User: The target is flagellar basal-body rod protein FlgC from Buchnera aphidicola subsp. Schizaphis graminum.

Target sequence: MSLLNILNIAGSAMSAQSEKINVIASNLANAESIVCKDGKFYPYIAKKVIFKLDPLKNSLIGGVKVFSIINDLNPMKLIYDPSNPLSNKNGYVLQTNVNPVSETINHISASRSYQANVEVLKTAKSMIMKTLSIGE

Starting minibinder: SDPDDDRVRFYDARDGDDLLVVIVIKDGDLALFRKIAPDSNEYAPINIPPVDDVDFDDPAAVIAAALERFREVLAQ

This is the structural model for those sequences.
């Protein structure tokens, strides 16, 4: 049972890291996208994932899950470009706050965290298999 | 200060010495940004609670709601 709890905790952490990787991929895919809502335009705003503890499976053992996806804290810039059709009255355009270098670094970090949970699962599986082979 | 372009859903706002940009993403979902420094063209995001009970087609109402939330965040 304690090994099953380890598997559940590592599984939830892998799912959380996978969602983080998906959000990073969406940020990169939309780095130069313009969002149109109700006939009005604005640049794509980078997103990030907020995690929380989740008492998994009616147990006292805490896992991790996505709590929300919020706007990232990266700054946005106003650039003077009056010939741009998306400029405001004063000739300024709002740029996206997606930074591809930072997103790539965050992807590497999230992938390493994902892989760390894979190693936890491999160790727990090996311990289970060792216990079963003793059998007695 | 100046009227916003109807084609673009971001608005300039001011609260004292703070210069702000408000972006309407969808009804009840605002993004708020604060100018980092007086000589900067960069605006840092401020996380605000969701805004409801506001006419999102009225720029003055949107700006007022965003400013109220901004002051609430600063008071914490």
């Amino acid at each position: 049972m304690s090994l099953l709890n380890i598997l559940n905790i590592a599984g939830s952490a892998m799912s959380a890291q996978s969602e983080k990787i998906n959000v990073i991929a969406s940020n990169l895919a939309n780095a130069e996208s313009i969002v149109c809502k109700d006939g009005k335009f604005y640049p794509y705003i980078a997103k990030k994932v907020i995690f929380k503890l989740d008492p998994l499976k009616n147990s006292l053992i805490g896992g991790v899950k996505v709590f929300s996806i919020i706007n990232d804290l990266n700054p946005m810039k106003l650039i003077y470009d009056p010939s741009n059709p998306l400029s405001n009255k004063n000739g300024y355009v709002l740029q996206t706050n997606v930074n591809p270098v930072s997103e790539t670094i965050n992807h590497i970090s999230a992938s390493r965290s994902y892989q760390a949970n894979v190693e936890v699962l491999k160790t727990a599986k090996s311990m289970i298999m060792k216990t079963l082979s003793i059998g007695e | 200060s100046d009227p916003d372009d109807d084609r673009v859903r971001f608005y300039d706002a001011r609260d004292g010495d703070d210069l702000l940009v408000v972006i309407v993403i969808k009804d009840g979902d605002l993004a708020l940004f604060r100018k980092i420094a007086p000589d900067s063209n960069e605006y840092a995001p401020i996380n605000i609670p969701p805004v409801d009970d506001v006419d999102f087609d009225d720029p003055a109402a949107v700006i007022a709601a965003a400013l109220e939330r901004f002051r609430e965040v600063l008071a914490q």

Expert: All structures and binding changes here are computed predictions, not measurements.

User: Is the binder mutation Y43Q an upgrade over the starting design?

Expert: No, it's predicted to be a sideways move. With either an aromatic ring or an amide at this strand 4 position, the binder has no reliable placement on the target. The start remains the current lead.

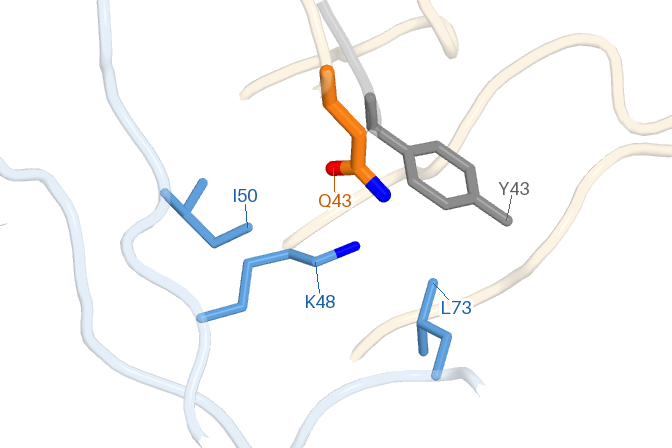
Y43Q is overlaid near target K48, I50 and L73, with the old side chain gray, the new one orange and target residues blue. Each close-up shows one of several predicted models, with close polar atoms joined by dashes; a bond that most other predictions lack is treated as absent in the text.

User: How would F10Q/F33Y/N41F change engagement with the target?

Expert: Predicted engagement stays equally poor. Strands 1 and 3 become more polar and a loop gains an aromatic ring, but docking remains uncertain.

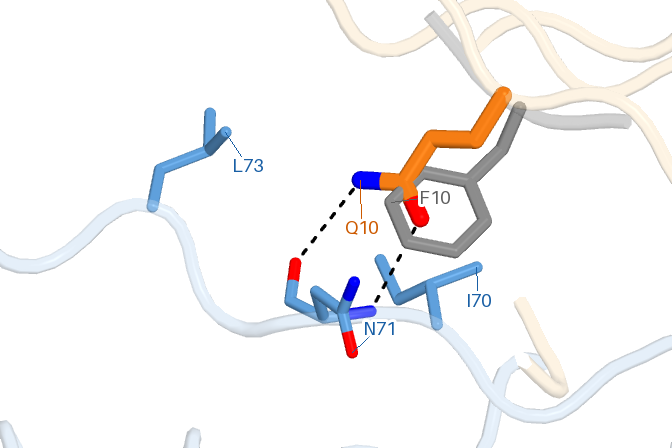
F10Q is overlaid near target I70, N71 and L73.

User: Does D2E/R7E/I36K compromise binding relative to the current lead?

Expert: No, it matches the lead's poor predicted binding. These loop mutations redistribute charge without producing trustworthy contacts.

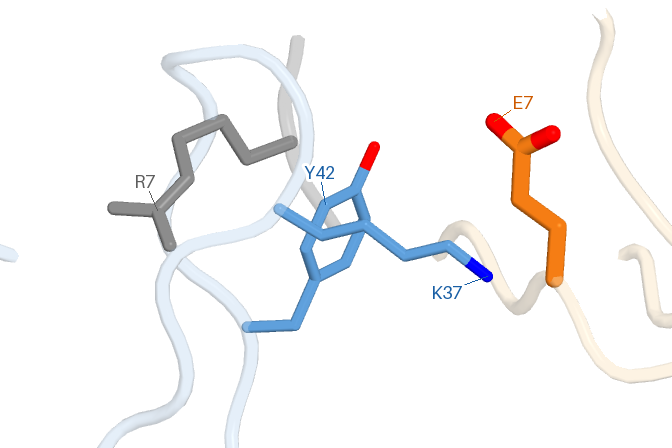
R7E is overlaid near target K37 and Y42.

User: Does V8L/N41F/Y43M improve complementarity at the interface?

Expert: No, modelled binding is unchanged. Larger hydrophobic loop residues and a flexible methionine in strand 4 leave the interface undefined.

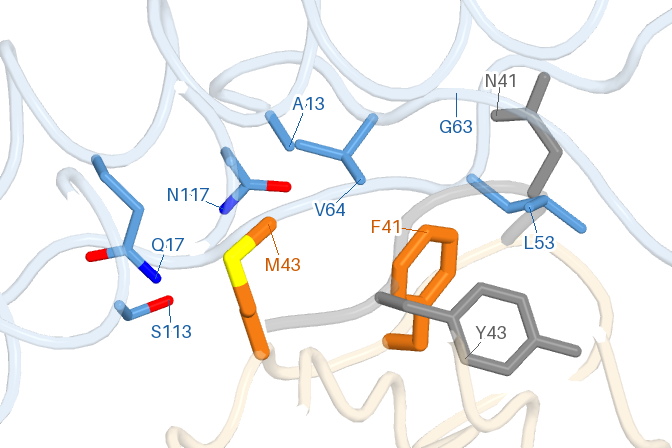
N41F and Y43M are overlaid near target Q17, L53 and V64.

User: Does D2N/R7A/I25V make the association less stable?

Expert: No, expected stability is about as poor as before. Removing two loop charges and shortening a strand 2 side chain doesn't settle where the binder sits.

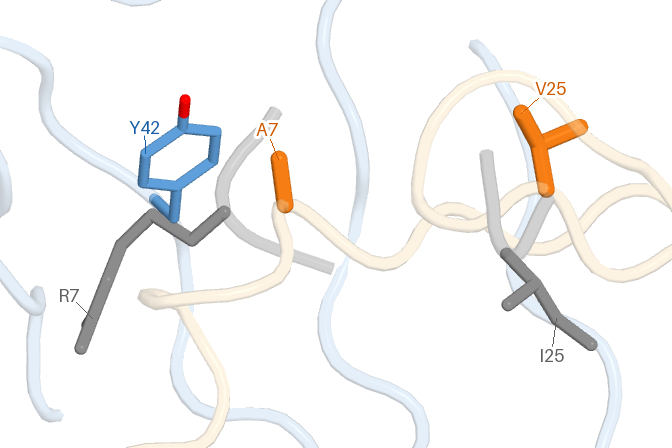
R7A and I25V are overlaid near target Y42.

User: Is P3D/R7E/E42L an upgrade?

Expert: No, it's a sideways move in the predictions. The N-terminal loop becomes more acidic and strand 4 more hydrophobic, still without a dependable binding mode.

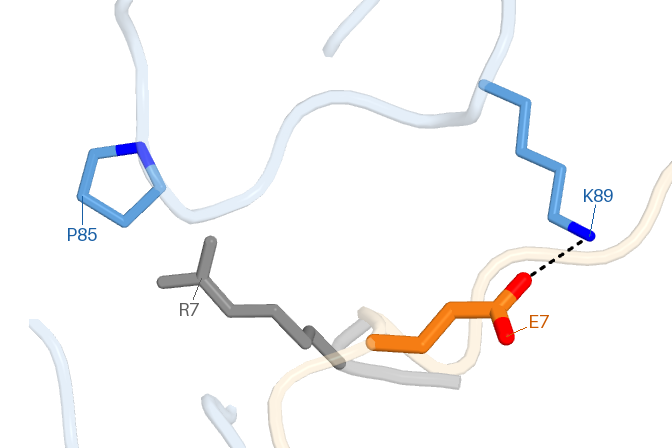
R7E is shown with target P85 and K89.

User: How would P3W/P45M/N47H change engagement?

Expert: It leaves computed engagement just as poor. Replacing prolines in a loop and strand 4, along with a loop asparagine, gives no contacts firm enough to interpret.

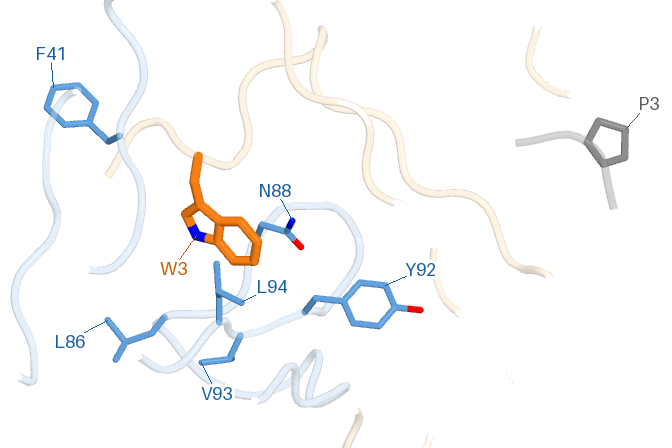
P3W is overlaid near target F41, L86 and Y92.

User: Does P3D/N41G/N47P compromise binding?

Expert: No, it's predicted to match the start, which stays the lead. Glycine and proline alter loop flexibility, but the binder's placement remains unresolved.

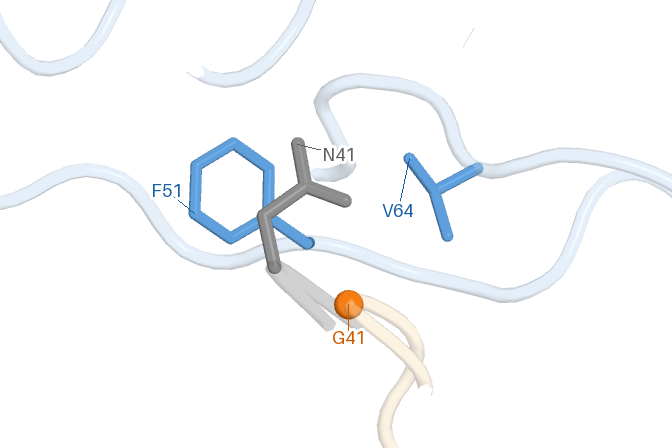
N41G is overlaid near target F51 and V64.

User: Does V8P/I25Y/K26R improve complementarity?

Expert: Yes, predicted binding improves greatly, and the binder now has a credible position. Its loop residue P8 rests against target L86, Y25 in strand 2 lies against target P43, and loop residue R26 grazes target K40.

Proline may stiffen the loop while offering a nonpolar surface, and aromatic rings often pair well with prolines such as target P43. No mutation can take sole credit, and all three carry forward in the current lead.

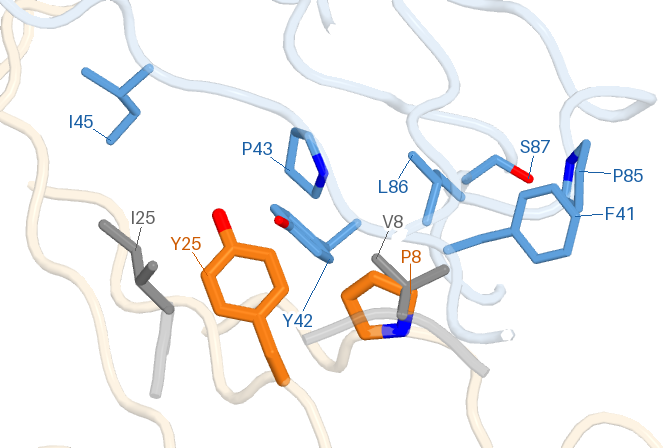
V8P and I25Y are shown with target Y42, P43 and L86.

User: Does F10W/Y25I/N41G make the association less stable?

Expert: No, modelled stability is about the same, so the lead stays. Binder F10 touches target N88, while the larger W10 also reaches L78, V93 and L94. Binder I25 still meets target P43, suggesting that tyrosine isn't essential here. Binder G41 keeps the backbone hydrogen bond to target L78, which needs no side chain. Elsewhere, binder R26 gains a hydrogen bond to target F41, but binder P45 loses target M76.

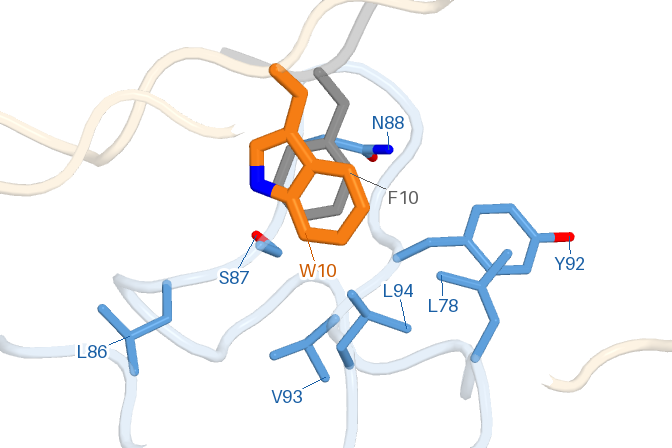
F10W is shown with target L78, N88, V93 and L94.

User: Is V21L/D27G/I36V an upgrade over the current lead?

Expert: Yes, it's a predicted upgrade. Binder V21 and D27 make no steady target contact, whereas L21 reaches from strand 2 to target L94 and loop residue G27 brushes target K40. Binder V36 keeps isoleucine's contact with target P75. Hydrogen bonds also form from binder R7 to the target N88 backbone and from binder D29 to target Y42.

Longer hydrophobic reach and a freer loop may both help, though their effects aren't separated. This mutant becomes the current lead.

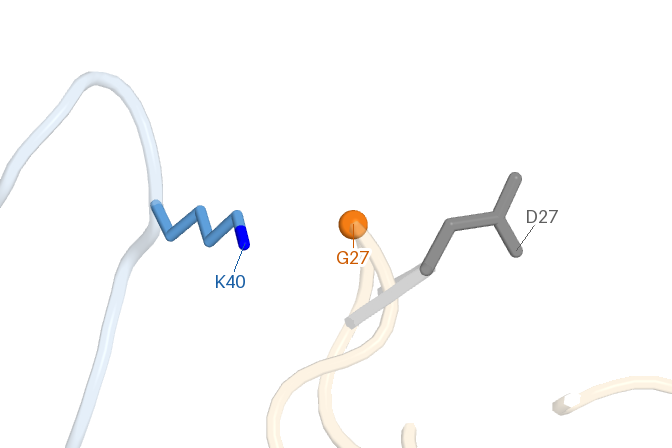
D27G is overlaid near target K40.

User: How would N47Y change engagement?

Expert: It weakens predicted engagement and is dropped. In the binder's loop, N47 hydrogen-bonds to the backbone of target N71. Tyrosine bonds to the target D72 backbone instead and lies against I45, N71 and L73. Meanwhile, binder Y25 loses target Y42 and binder F33 loses target I45, so accommodating the bulky ring may disturb packing elsewhere.

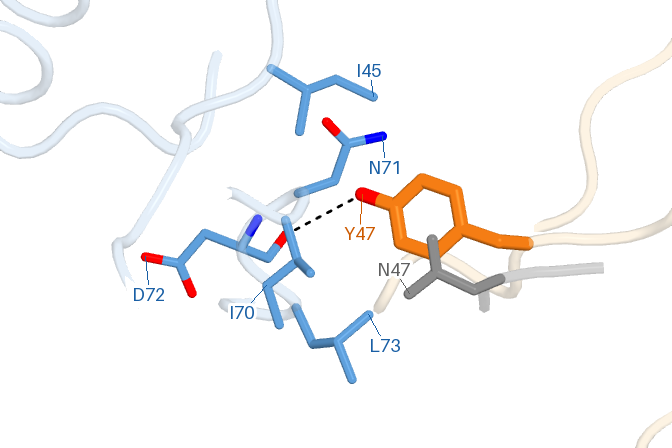
N47Y is shown with target I45, N71, D72 and L73.

User: Does D39G/N41D/N47P compromise binding?

Expert: No, computed binding matches the lead, which is retained. Binder loop position 39 has no steady contact either way. Binder D41 keeps the backbone pairing with target L78 and swaps asparagine's additional hydrogen bond for a salt bridge to target K77. Binder P47 touches target L73 but gives up the bond to N71. The gains and losses may cancel.

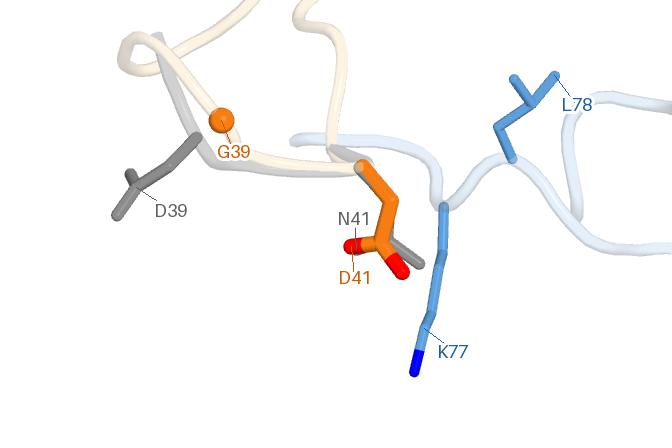
N41D and D39G are shown with target K77 and L78.

User: Does A31L improve complementarity?

Expert: Yes, modelled binding improves. Binder A31 in strand 3 has no lasting target contact, while leucine reaches target P43. The longer nonpolar side chain probably fills space beside that ring. Binder P8 also picks up target S87, although binder L21 loses target L94. This gain belongs to a single mutation, which joins the current lead.

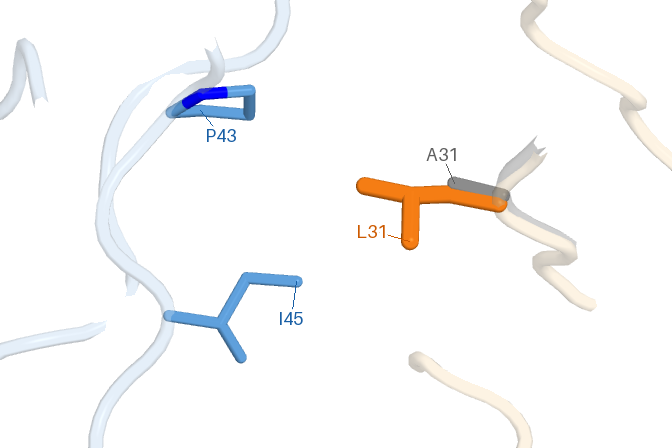
A31L is shown with target P43 and I45.

User: Does P8I/N41V/Y43M make the association less stable?

Expert: Yes, it's predicted to be far less stable, so the lead stands. In the lead, binder P8 meets target L86 and S87, while binder N41 and Y43 pair backbone to backbone with target L78 and M76. The mutant can't be placed reliably at all, so its contacts can't show which mutation is responsible.

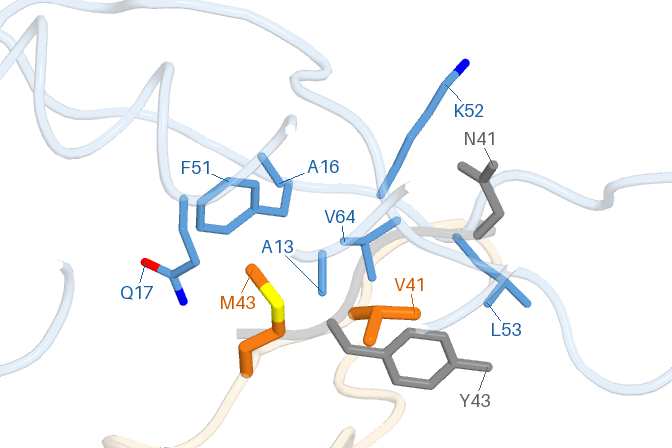
Y43M and N41V are overlaid near target F51, L53 and V64.

User: Is Y43M alone an upgrade?

Expert: No, it's expected to be a sideways move, and the lead keeps Y43. Methionine preserves the backbone bond to target M76 and the packing against L94, though not against L78. The previous loss therefore probably involves P8I, N41V or the combination. Binder position 41 has accepted glycine and aspartate, which casts suspicion on losing P8 without clearing valine.

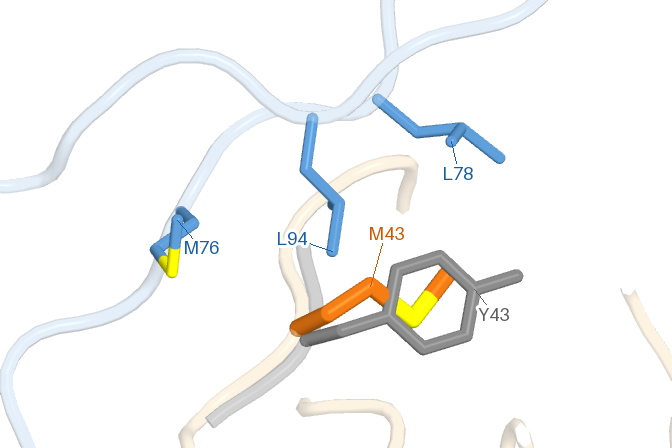
Y43M is shown with target M76, L78 and L94.

User: How would L31I/A44V/N47S change engagement?

Expert: Predicted engagement is essentially unchanged, and none of these carries forward. Binder I31 contacts target Y42 instead of P43. In strand 4, V44 sits against target L73 and P75, which alanine only skims, while the shorter S47 loses the hydrogen bond to target N71. Added nonpolar contact may offset that loss.

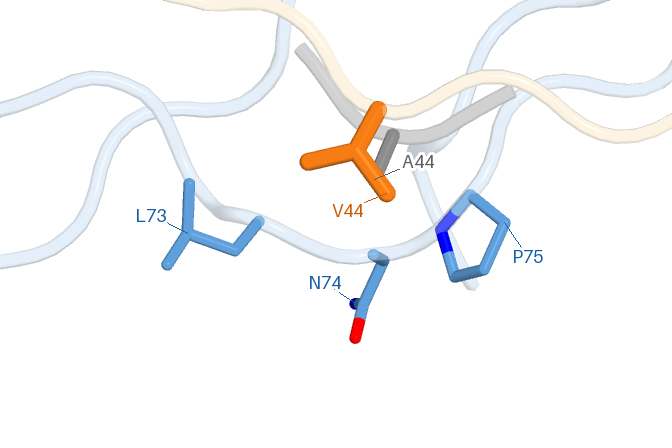
A44V is shown with target L73, N74 and P75.

User: Does I23V/Y25T/N47P compromise binding?

Expert: Yes, it slightly compromises predicted binding. In strand 2, V23 only grazes target L94, which I23 packs against. Binder T25 keeps target Y42 but loses tyrosine's contacts with P43 and L86, and binder P47 again trades target N71 for L73. Smaller strand 2 side chains plausibly cover the target less well, though no mutation is isolated.

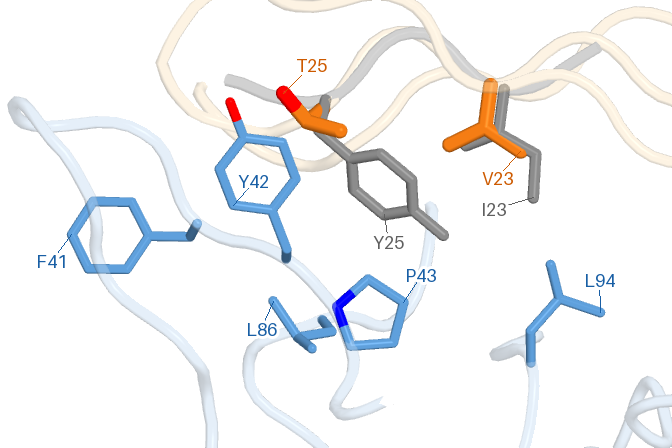
Y25T and I23V are shown with target Y42, P43, L86 and L94.

User: Which design is best overall, and what does this target want?

Expert: The best carries V8P/V21L/I25Y/K26R/D27G/A31L/I36V. It's predicted to bind far better than the start, with moderate confidence in its interface.

Final sequence: SDPDDDRPRFYDARDGDDLLLVIVYRGGDLLLFRKVAPDSNEYAPINIPPVDDVDFDDPAAVIAAALERFREVLAQ

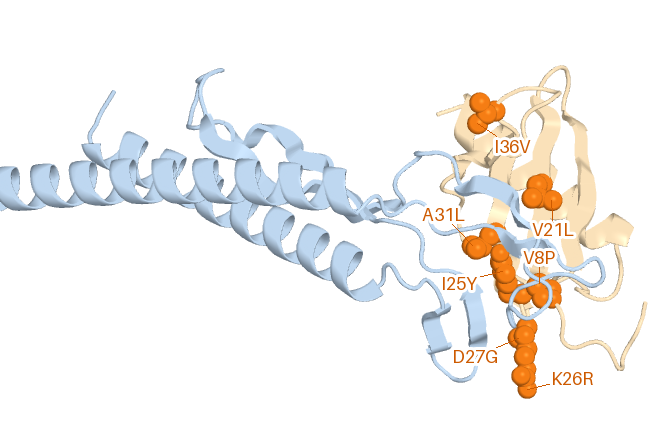
The final complex shows the target in pale blue, the binder in pale orange and mutated side chains as orange spheres.

The predictions favor nonpolar or aromatic side chains with enough reach across the binder's sheet: Y25 and L31 against target P43, I23 against target L94, F33 against target I45, M76 and L94, and F10 against target N88 and Y92. Leucine at binder position 31 has the most direct support.

Along the edge, they favor backbone pairing from binder positions 41 and 43 to target L78 and M76, with some freedom in side chain. In the loops, the favored design sets a rigid P8 against target L86, with polar side chains elsewhere: R7 bonds to the target backbone at P82, S87 and N88, D29 forms a salt bridge with target K40, and a compact N47 bonds to target N71.

They argue against tyrosine at binder position 47, against combining P8I with N41V and Y43M, and more mildly against shrinking positions 23 and 25 alongside N47P. Extra local contact seems most useful when the rest of the interface stays largely intact.